Reading a nanobody interface, one side chain at a time

A tyrosine in a loop of the target offered a binder both an aromatic ring to lean on and a backbone to hydrogen-bond with. The target was a secretion system C-terminal sorting domain-containing protein from a Flavobacteriales bacterium, possibly just one domain of it, and the binder was a 117-residue nanobody. All structures and binding effects here were predicted by computation, and none was measured.

Target sequence: MDSSEIDLRISPNPANDYINVEVDFKSQPSEIVLISERGYIYFKKDISSIRSSQEFTVDISTVPAGKYLVTVVNGKTYTTPQKLVVVR

Starting nanobody: DVQLVESGGGVVQPGGSLRLSCVASGYRSIILLAGWYRQAPGKEREKVAHINFFEPPTYADSAKGRFTISRDESKNTVYLQMNSLRPEDTAAYYCRALILSGLRFYWGQGTLVTVSS

A model of the two together, with the target as the first chain:
């Protein structure tokens, strides 16, 4: 197992307007991505301004209710995706 | 580099069964969702079955009741169990999968299924 692999945790789940994201950074993250159950990239948010924090909040109030896979992009590296349910 | 490799095709008699496998390989090549497609000579490629990470699998009308798509996450593999095979199932079968690495769809190279007496 690659020791540089990033672990992603999300809460709450189900979520409505926001999610709290915990990720262990070796380098600056650039985007958080929500992928719909049909495989479309439904939501991308630039998170490159987040410094040194391993925990941050993402506003998902514009994301429709549904089921998603969530991953964080760090260069060309992706975190292991986590399942998320958005409720409205 | 990410690769999808299908296997399990072959020649089988009508009424027979085959199990196709689609294995993703490469760095962080985790399959997020996948489908099986087929293309008979002279015809357009058509969707046969689809599986994602939440909902029950879906099937084309021609496959319902005879084919079952499944996955083994520990082996990063998607399967198509094909039962009660008919001559019209003769085709090249292709795996298409959304892969974590690159977050895009990839196609396998195909595996040939021939159903004949």
């Amino acid at each position: 197992m690659d020791s540089s692999e990033i672990d992603l945790r999300i809460s709450p789940n189900p979520a409505n307007d926001y999610i709290n994201v915990e990720v262990d950074f070796k380098s600056q993250p650039s985007e958080i991505v929500l992928i719909s159950e049909r495989g479309y990239i439904y939501f991308k948010k630039d998170i490159s301004s987040i410094r040194s924090s391993q925990e941050f909040t993402v506003d998902i109030s514009t994301v429709p209710a549904g089921k998603y896979l969530v991953t964080v992009v760090n260069g060309k590296t992706y975190t292991t995706p986590q399942k998320l349910v958005v409720v409205r | 580099d990410v690769q999808l490799v299908e296997s399990g095709g072959g020649v089988v008699q009508p009424g027979g069964s085959l199990r196709l496998s689609c294995v993703a390989s490469g760095y962080r090549s985790i399959i997020l969702l996948a489908g099986w497609y087929r293309q008979a000579p002279g015809k357009e490629r058509e969707k046969v079955a689809h599986i994602n990470f939440f909902e029950p699998p879906t099937y084309a009308d021609s496959a319902k009741g005879r084919f079952t798509i499944s996955r083994d996450e520990s082996k990063n593999t998607v399967y198509l169990q094909m039962n009660s095979l008919r001559p019209e199932d003769t085709a090249a079968y292709y795996c298409r999968a959304l892969i974590l690495s690159g977050l895009r769809f990839y196609w396998g190279q195909g595996t040939l299924v021939t159903v004949s007496s």

The tyrosine was Tyr78. The nanobody's CDR1 and CDR3 loops both reached it, while CDR2 lay by the target's Glu37, Lys67 and Lys83. Numbering runs sequentially along each chain, without an antibody scheme. Each step mutated the parent sequence, the best nanobody so far, and was compared with it.

Step 1. L32V/F53V/L103F touched all three loops. Leu32 had packed on the target's Leu69 and Pro81, Phe53 on Leu69 and Lys83, and Leu103 on Ile35 and Tyr78. The modelled interaction got weaker, and no reliable pose emerged. Shrinking two hydrophobic side chains may have cost packing, but the three effects could not be separated.

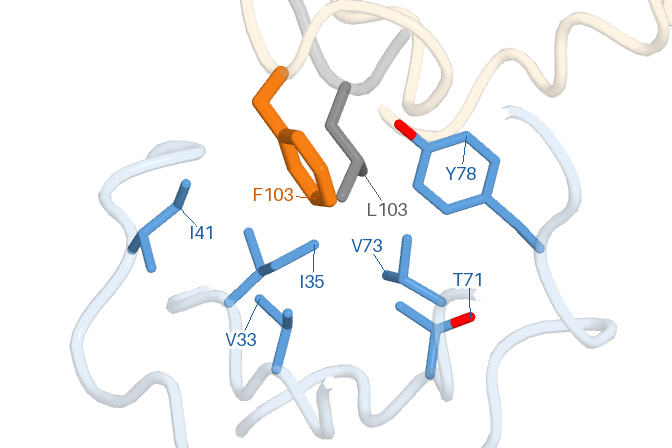
L103F near the target's Val33, Ile35 and Tyr78, with the old side chain gray, the new one orange and target residues blue. Here and below, any dashes link polar atoms that lie close in one sampled model; the text goes by what most predictions agree on, which may be fewer bonds.

Step 2. In R28G/L100K/L103Y, CDR1's Arg28 had hydrogen-bonded to the target's Tyr78 backbone, while both CDR3 leucines had packed on that tyrosine. The mutations were predicted to destabilize the complex. With no dependable pose, a lysine in a nonpolar contact was only one suspect.

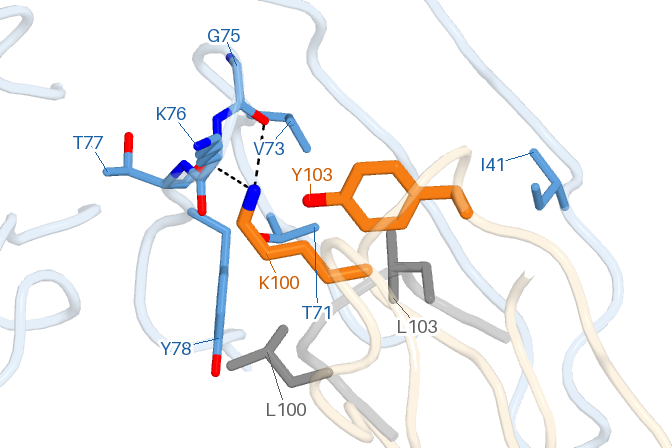
L103Y and L100K near the target's Val73 and Tyr78.

Step 3. R28G alone removed the arginine bonded to the target's Tyr78 backbone. The modelled interaction again weakened, leaving the placement uncertain. Glycine has no side chain and makes loops more flexible, and either change could have mattered.

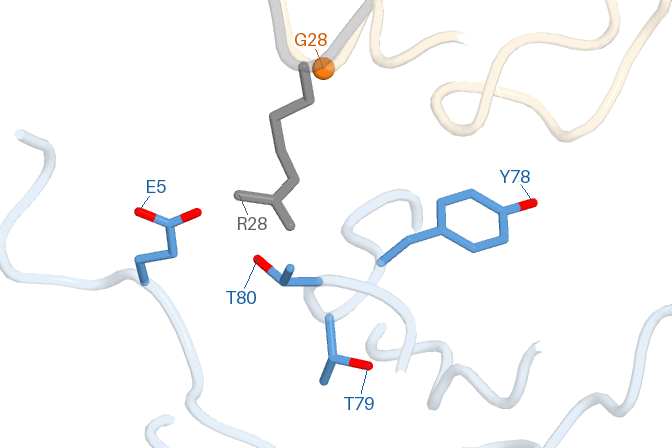
R28G, overlaid on the earlier pose, near the target's Glu5 and Tyr78.

Step 4. I30L altered a CDR1 residue with no persistent target contact. The modelled interaction got stronger, and this became the parent sequence. The pose shifted: Leu30 packed on the target's Tyr78 and Pro81, and Arg28 traded its Tyr78 backbone bond for one to Gly75. Leucine branches farther from the backbone than isoleucine, which probably suited these two rings better.

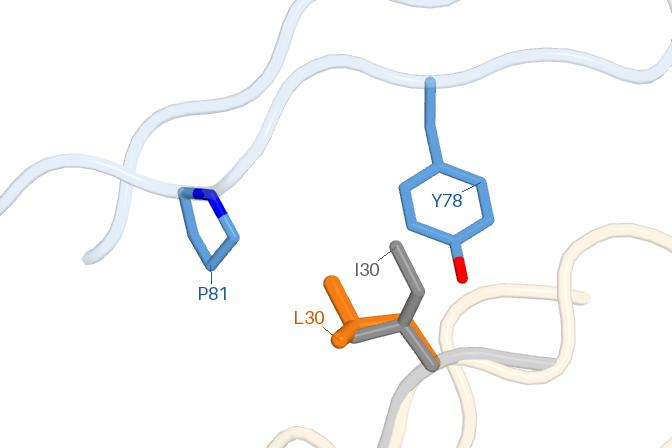
I30L by the target's Tyr78 and Pro81, with the old binder overlaid on the new pose.

Step 5. E55H/S101P replaced a CDR2 glutamate close to the target's like-charged Glu37 and a CDR3 serine without a lasting contact. The pair was predicted to stabilize the complex and was carried forward. In another shifted pose, His55 hydrogen-bonded to the target's Glu37, and Pro101 packed on Gly75, Lys76 and Tyr78. The new bond, the packing or proline's rigidity could each have helped.

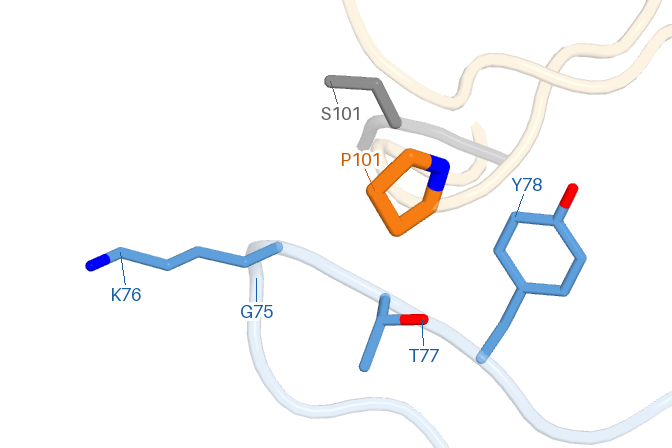
S101P by the target's Gly75, Lys76 and Tyr78, with the old binder overlaid on the new pose.

Step 6. F54Q/L103D made two hydrophobic residues polar. Phe54 had lain against the target's Glu37, Lys67, Tyr68, Leu69 and Lys83, and Leu103 against Val33, Ile35, Ile41 and Val73. The modelled interaction got far weaker, with no trustworthy pose. Burying aspartate among aliphatic side chains is costly, and losing the ring may have added to the penalty.

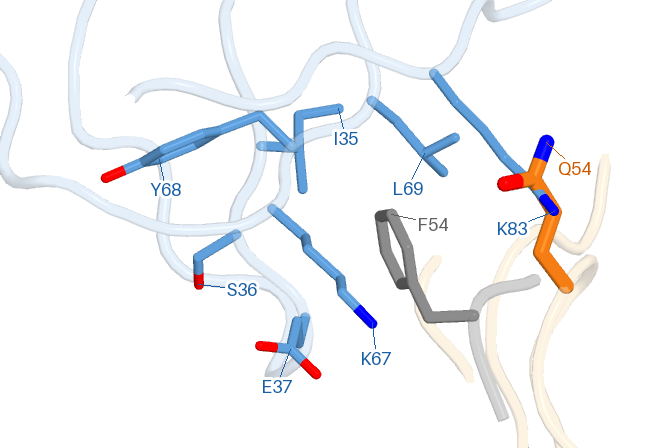
F54Q, overlaid on the earlier pose, near the target's Glu37, Lys67 and Lys83.

Step 7. F53Y added a hydroxyl to a residue that packed on the target's Leu69 and bonded to Lys83 through its own backbone. Predicted stability was essentially unchanged, so the parent sequence stayed. Tyrosine kept both contacts, and its hydroxyl apparently found no partner.

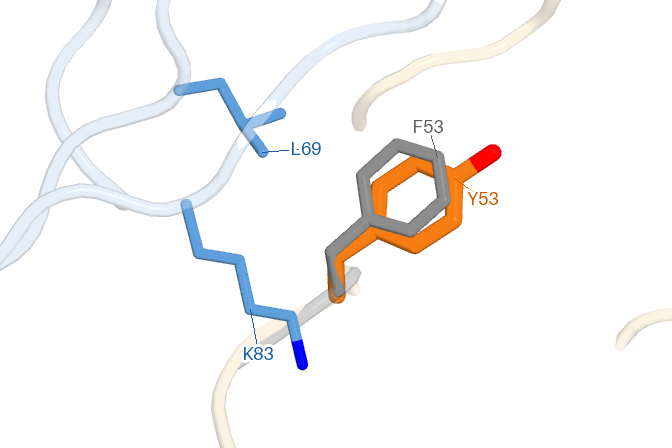
F53Y beside the target's Leu69 and Lys83.

Step 8. L32I/L103Q changed the leucines resting on the target's Pro81 and on its Val33, Ile35, Ile41 and Val73 patch, respectively. Destabilization of the complex was predicted. The pose moved, and Ile32 met the target's Ile35 and Leu69 instead. Gln103 retained only Ile41, adding a hydrogen bond to its backbone that seemingly did not repay the lost packing.

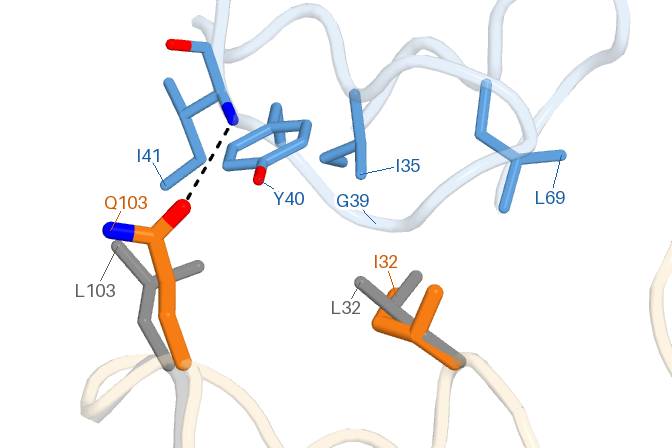
L103Q and L32I near the target's Ile35, Ile41 and Leu69, with the old binder overlaid on the new pose.

Step 9. L98V shortened a CDR3 side chain lying on the target's Gly39. The modelled interaction held about level, and the mutation was not kept. Valine still reached Gly39, suggesting that leucine's extra carbon had contributed little.

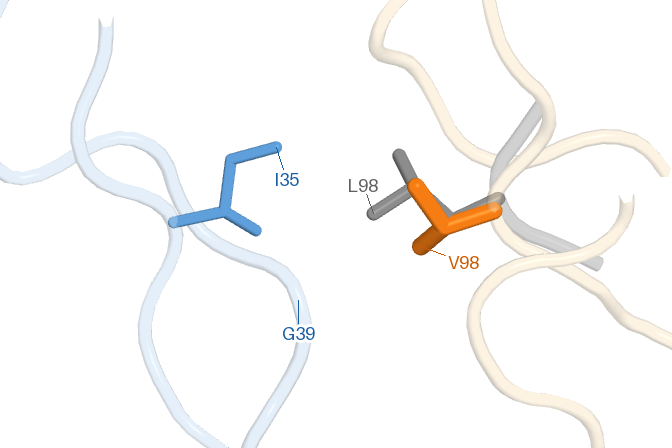
L98V near the target's Ile35 and Gly39.

Step 10. In N52S/F53R/L98F, Asn52 had bonded to the target's Glu37 backbone, Phe53 had contacted Leu69 and Lys83, and Leu98 had covered Gly39. Together they strengthened the modelled interaction and gave the next parent sequence. Ser52 lost its bond, Arg53 preserved both contacts, and Phe98 spread across the target's Ile35, Gly39 and Ile41. Glycine leaves room for a ring, so Phe98 was a plausible contributor, although the binder's Leu103 gave up those isoleucines.

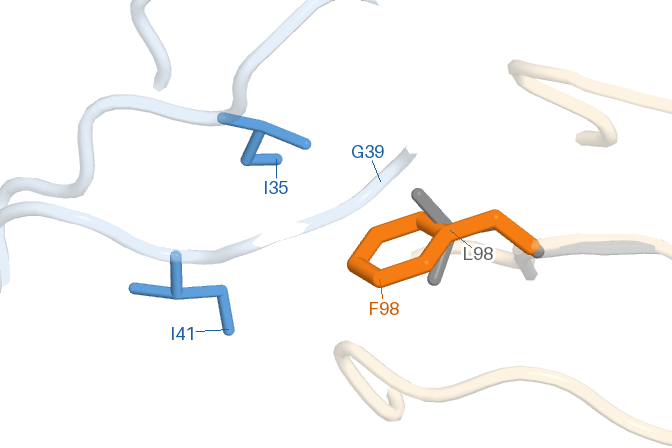
L98F over the target's Ile35, Gly39 and Ile41.

Step 11. Y27F/R28Q/P101H involved Tyr27, which had no regular contact, Arg28, now bonded to the target's Met1 and Tyr78, and Pro101, which fitted against Gly75 through Tyr78. The set was predicted to destabilize the complex greatly. Phe27 reached the target's Asp2 and Gln28 still bonded to Tyr78, but His101 only grazed the loop. Losing proline's close fit was one likely cause.

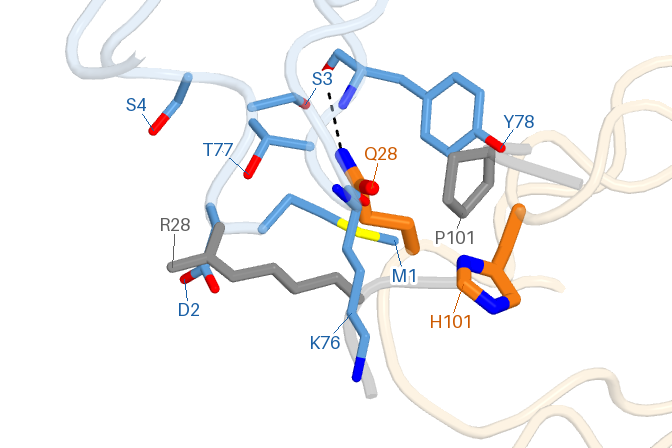
R28Q and P101H near the target's Met1, Lys76 and Tyr78.

Step 12. R28N/F105Y replaced that same arginine and a CDR3 phenylalanine on the target's Gly39. The modelled interaction scarcely changed, and the parent sequence stood. Asn28 packed on the target's Tyr78 without the earlier hydrogen bonds, while Tyr105 gained one to the Arg38 backbone. Loss and gain may have cancelled.

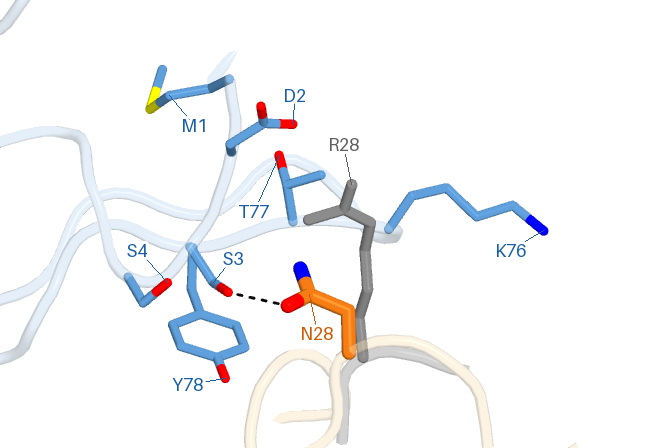
R28N near the target's Met1 and Tyr78.

Step 13. R28T/F98L exchanged the arginine at the target's Met1 and Tyr78, along with the ring spanning Ile35, Gly39 and Ile41. A much weaker modelled interaction resulted, without a credible pose. Earlier parents had managed with Leu98, so threonine or the combination may have been responsible.

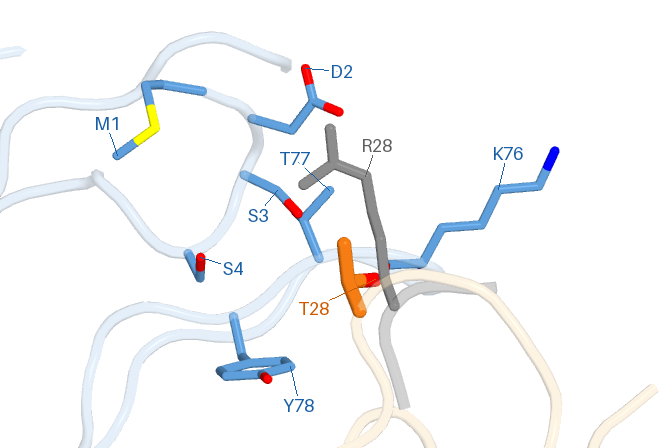
R28T near the target's Met1 and Tyr78.

Step 14. In S52G/H55D/F98W, Ser52 had lacked a stable contact, His55 had only brushed the target's Glu37, and Phe98 had covered Ile35, Gly39 and Ile41. The trio was predicted to stabilize the complex and became the parent sequence. Trp98 covered the same residues. Asp55 formed a salt bridge with the target's Lys67, and the backbones of binder residues 53 to 55 all hydrogen-bonded to Glu37. Gly52 may have made room for this arrangement, and these gains perhaps outweighed having two acids close together.

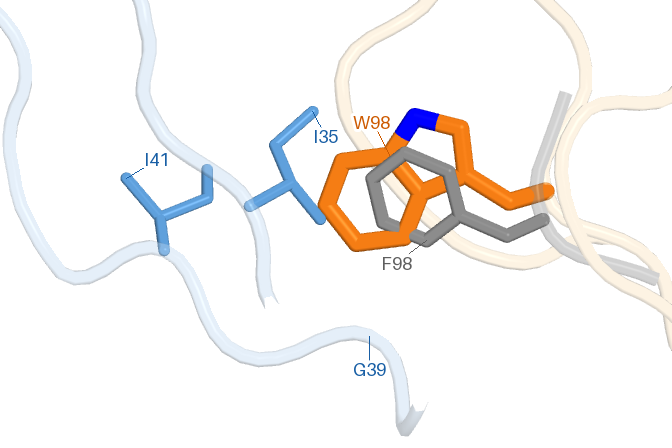
F98W over the target's Ile35, Gly39 and Ile41.

Step 15. R28T/L32I/W98L replaced Arg28, now salt-bridged to the target's Glu5, Leu32 on Leu69 and Pro81, and Trp98 over Gly39 and both isoleucines. The modelled interaction got weaker. Thr28 made only glancing contacts, Ile32 lost the target's Pro81, and Leu98 kept just Ile35, so all three could have contributed.

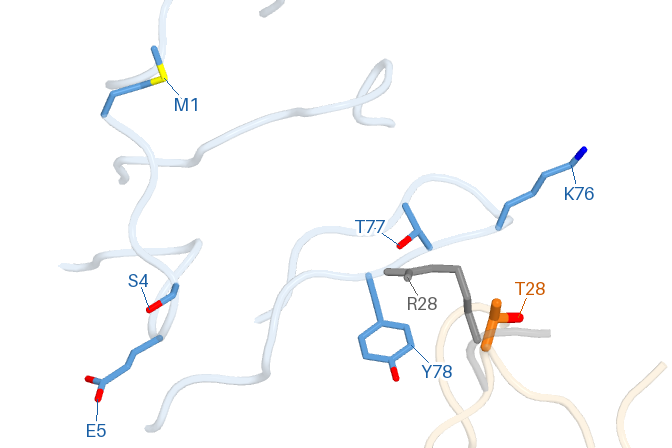
R28T near the target's Glu5, Lys76 and Tyr78.

Step 16. L30K/W98Y/P101L altered Leu30, on the target's Met1, Tyr78 and Pro81, together with Trp98 over Gly39 and Pro101 against the Gly75 loop. A large destabilization was predicted. Lys30 hardly reached the target's Tyr78, Tyr98 lost Ile41, and Leu101 lost Gly75 and Thr77. Poorer packing at several places probably added up.

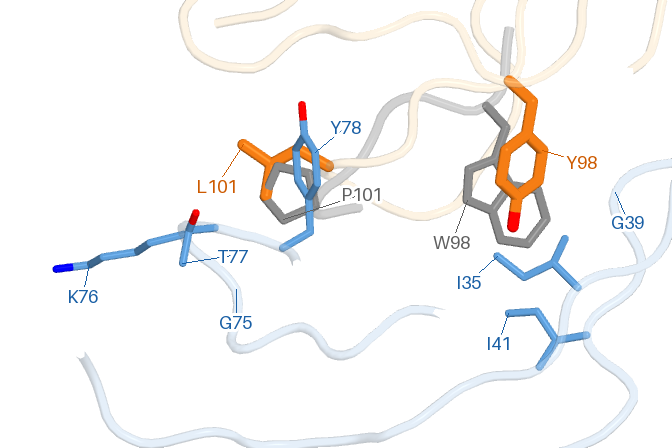
P101L and W98Y near the target's Ile35, Gly39, Lys76 and Tyr78.

Step 17. L33V/G52H/F105S changed CDR1's Leu33, which packed on the target's Glu37, Gly52, which skimmed it, and Phe105 on Gly39. The modelled interaction weakened sharply. Val33 moved to the target's Arg38 and Gly39, and Ser105 lost contact. His52 bonded to the Glu37 backbone, but binder residues 50, 53 and 54 lost their bonds to that glutamate, suggesting crowding.

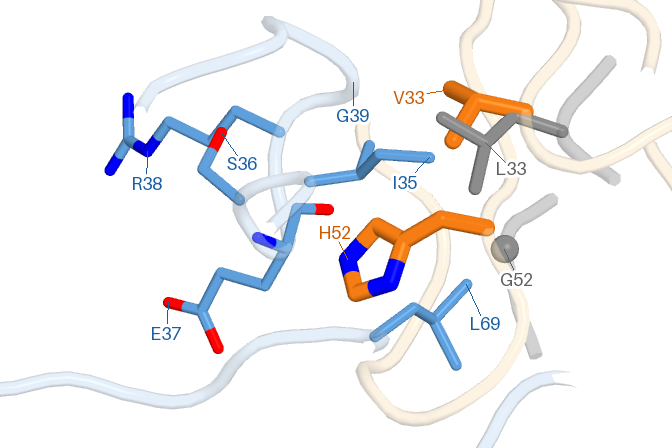
L33V and G52H near the target's Glu37, Arg38 and Gly39.

Step 18. In S29D/F54W/F105Y, Ser29 had grazed the target's Tyr78, Phe54 had sat between Glu37 and Lys83, and Phe105 had rested on Gly39. Predicted stability stayed about the same, as did the parent sequence. Asp29 made no consistent contact, Trp54 traded the target's Tyr68 and Leu69 for Leu84 and Val85, and Tyr105 bonded to the Arg38 backbone. The new contacts brought no evident net benefit.

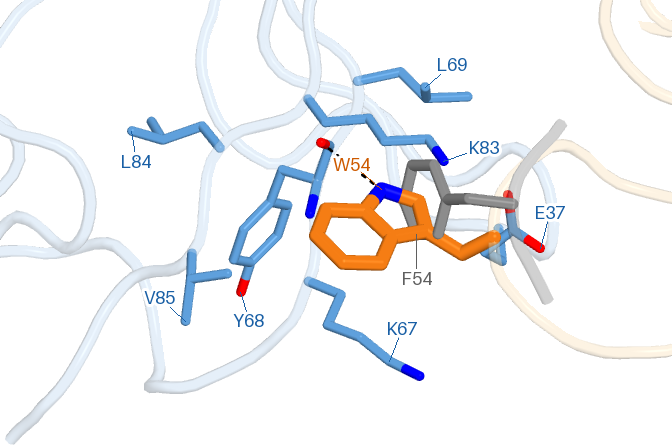
F54W near the target's Glu37, Lys67, Lys83 and Val85.

The best design came from step 14. It carried I30L/N52G/F53R/E55D/L98W/S101P relative to the start, and its modelled interaction was far stronger, with a confidently predicted interface.

Final nanobody: DVQLVESGGGVVQPGGSLRLSCVASGYRSLILLAGWYRQAPGKEREKVAHIGRFDPPTYADSAKGRFTISRDESKNTVYLQMNSLRPEDTAAYYCRAWILPGLRFYWGQGTLVTVSS

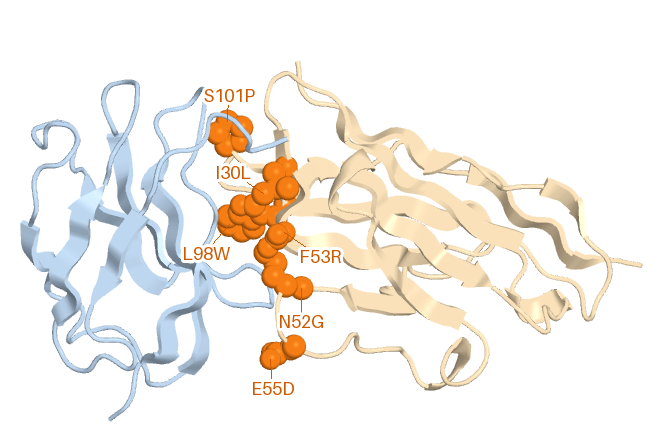
The final complex, with the target pale blue, the binder pale orange and side chains that differ from the start as orange spheres.

Around the target's Tyr78 and Pro81, the predictions favored leucines at binder positions 30, 32 and 100, with Pro101 against the neighboring loop and Arg28 reaching Glu5. The target's hydrophobic strand surface suited a large aromatic at binder position 98, over Ile35, Gly39 and Ile41, and leucine at 103, on Val33 and Val73. Near the target's Glu37, the favored arrangement had glycine at binder position 52, backbone hydrogen bonds from 53 to 55, an aromatic at 54 and Asp55 paired with the target's Lys67. Position 53 accepted either an aromatic or arginine.

The predictions argued against glycine at binder position 28, charged or polar residues at 30, 100 and 103, bulk at 52 beside Asp55, and removing the proline at 101 or the rings at 54, 98 and 105. Only I30L and R28G changed the predicted outcome on their own, so most of these preferences were inferred from combined mutations.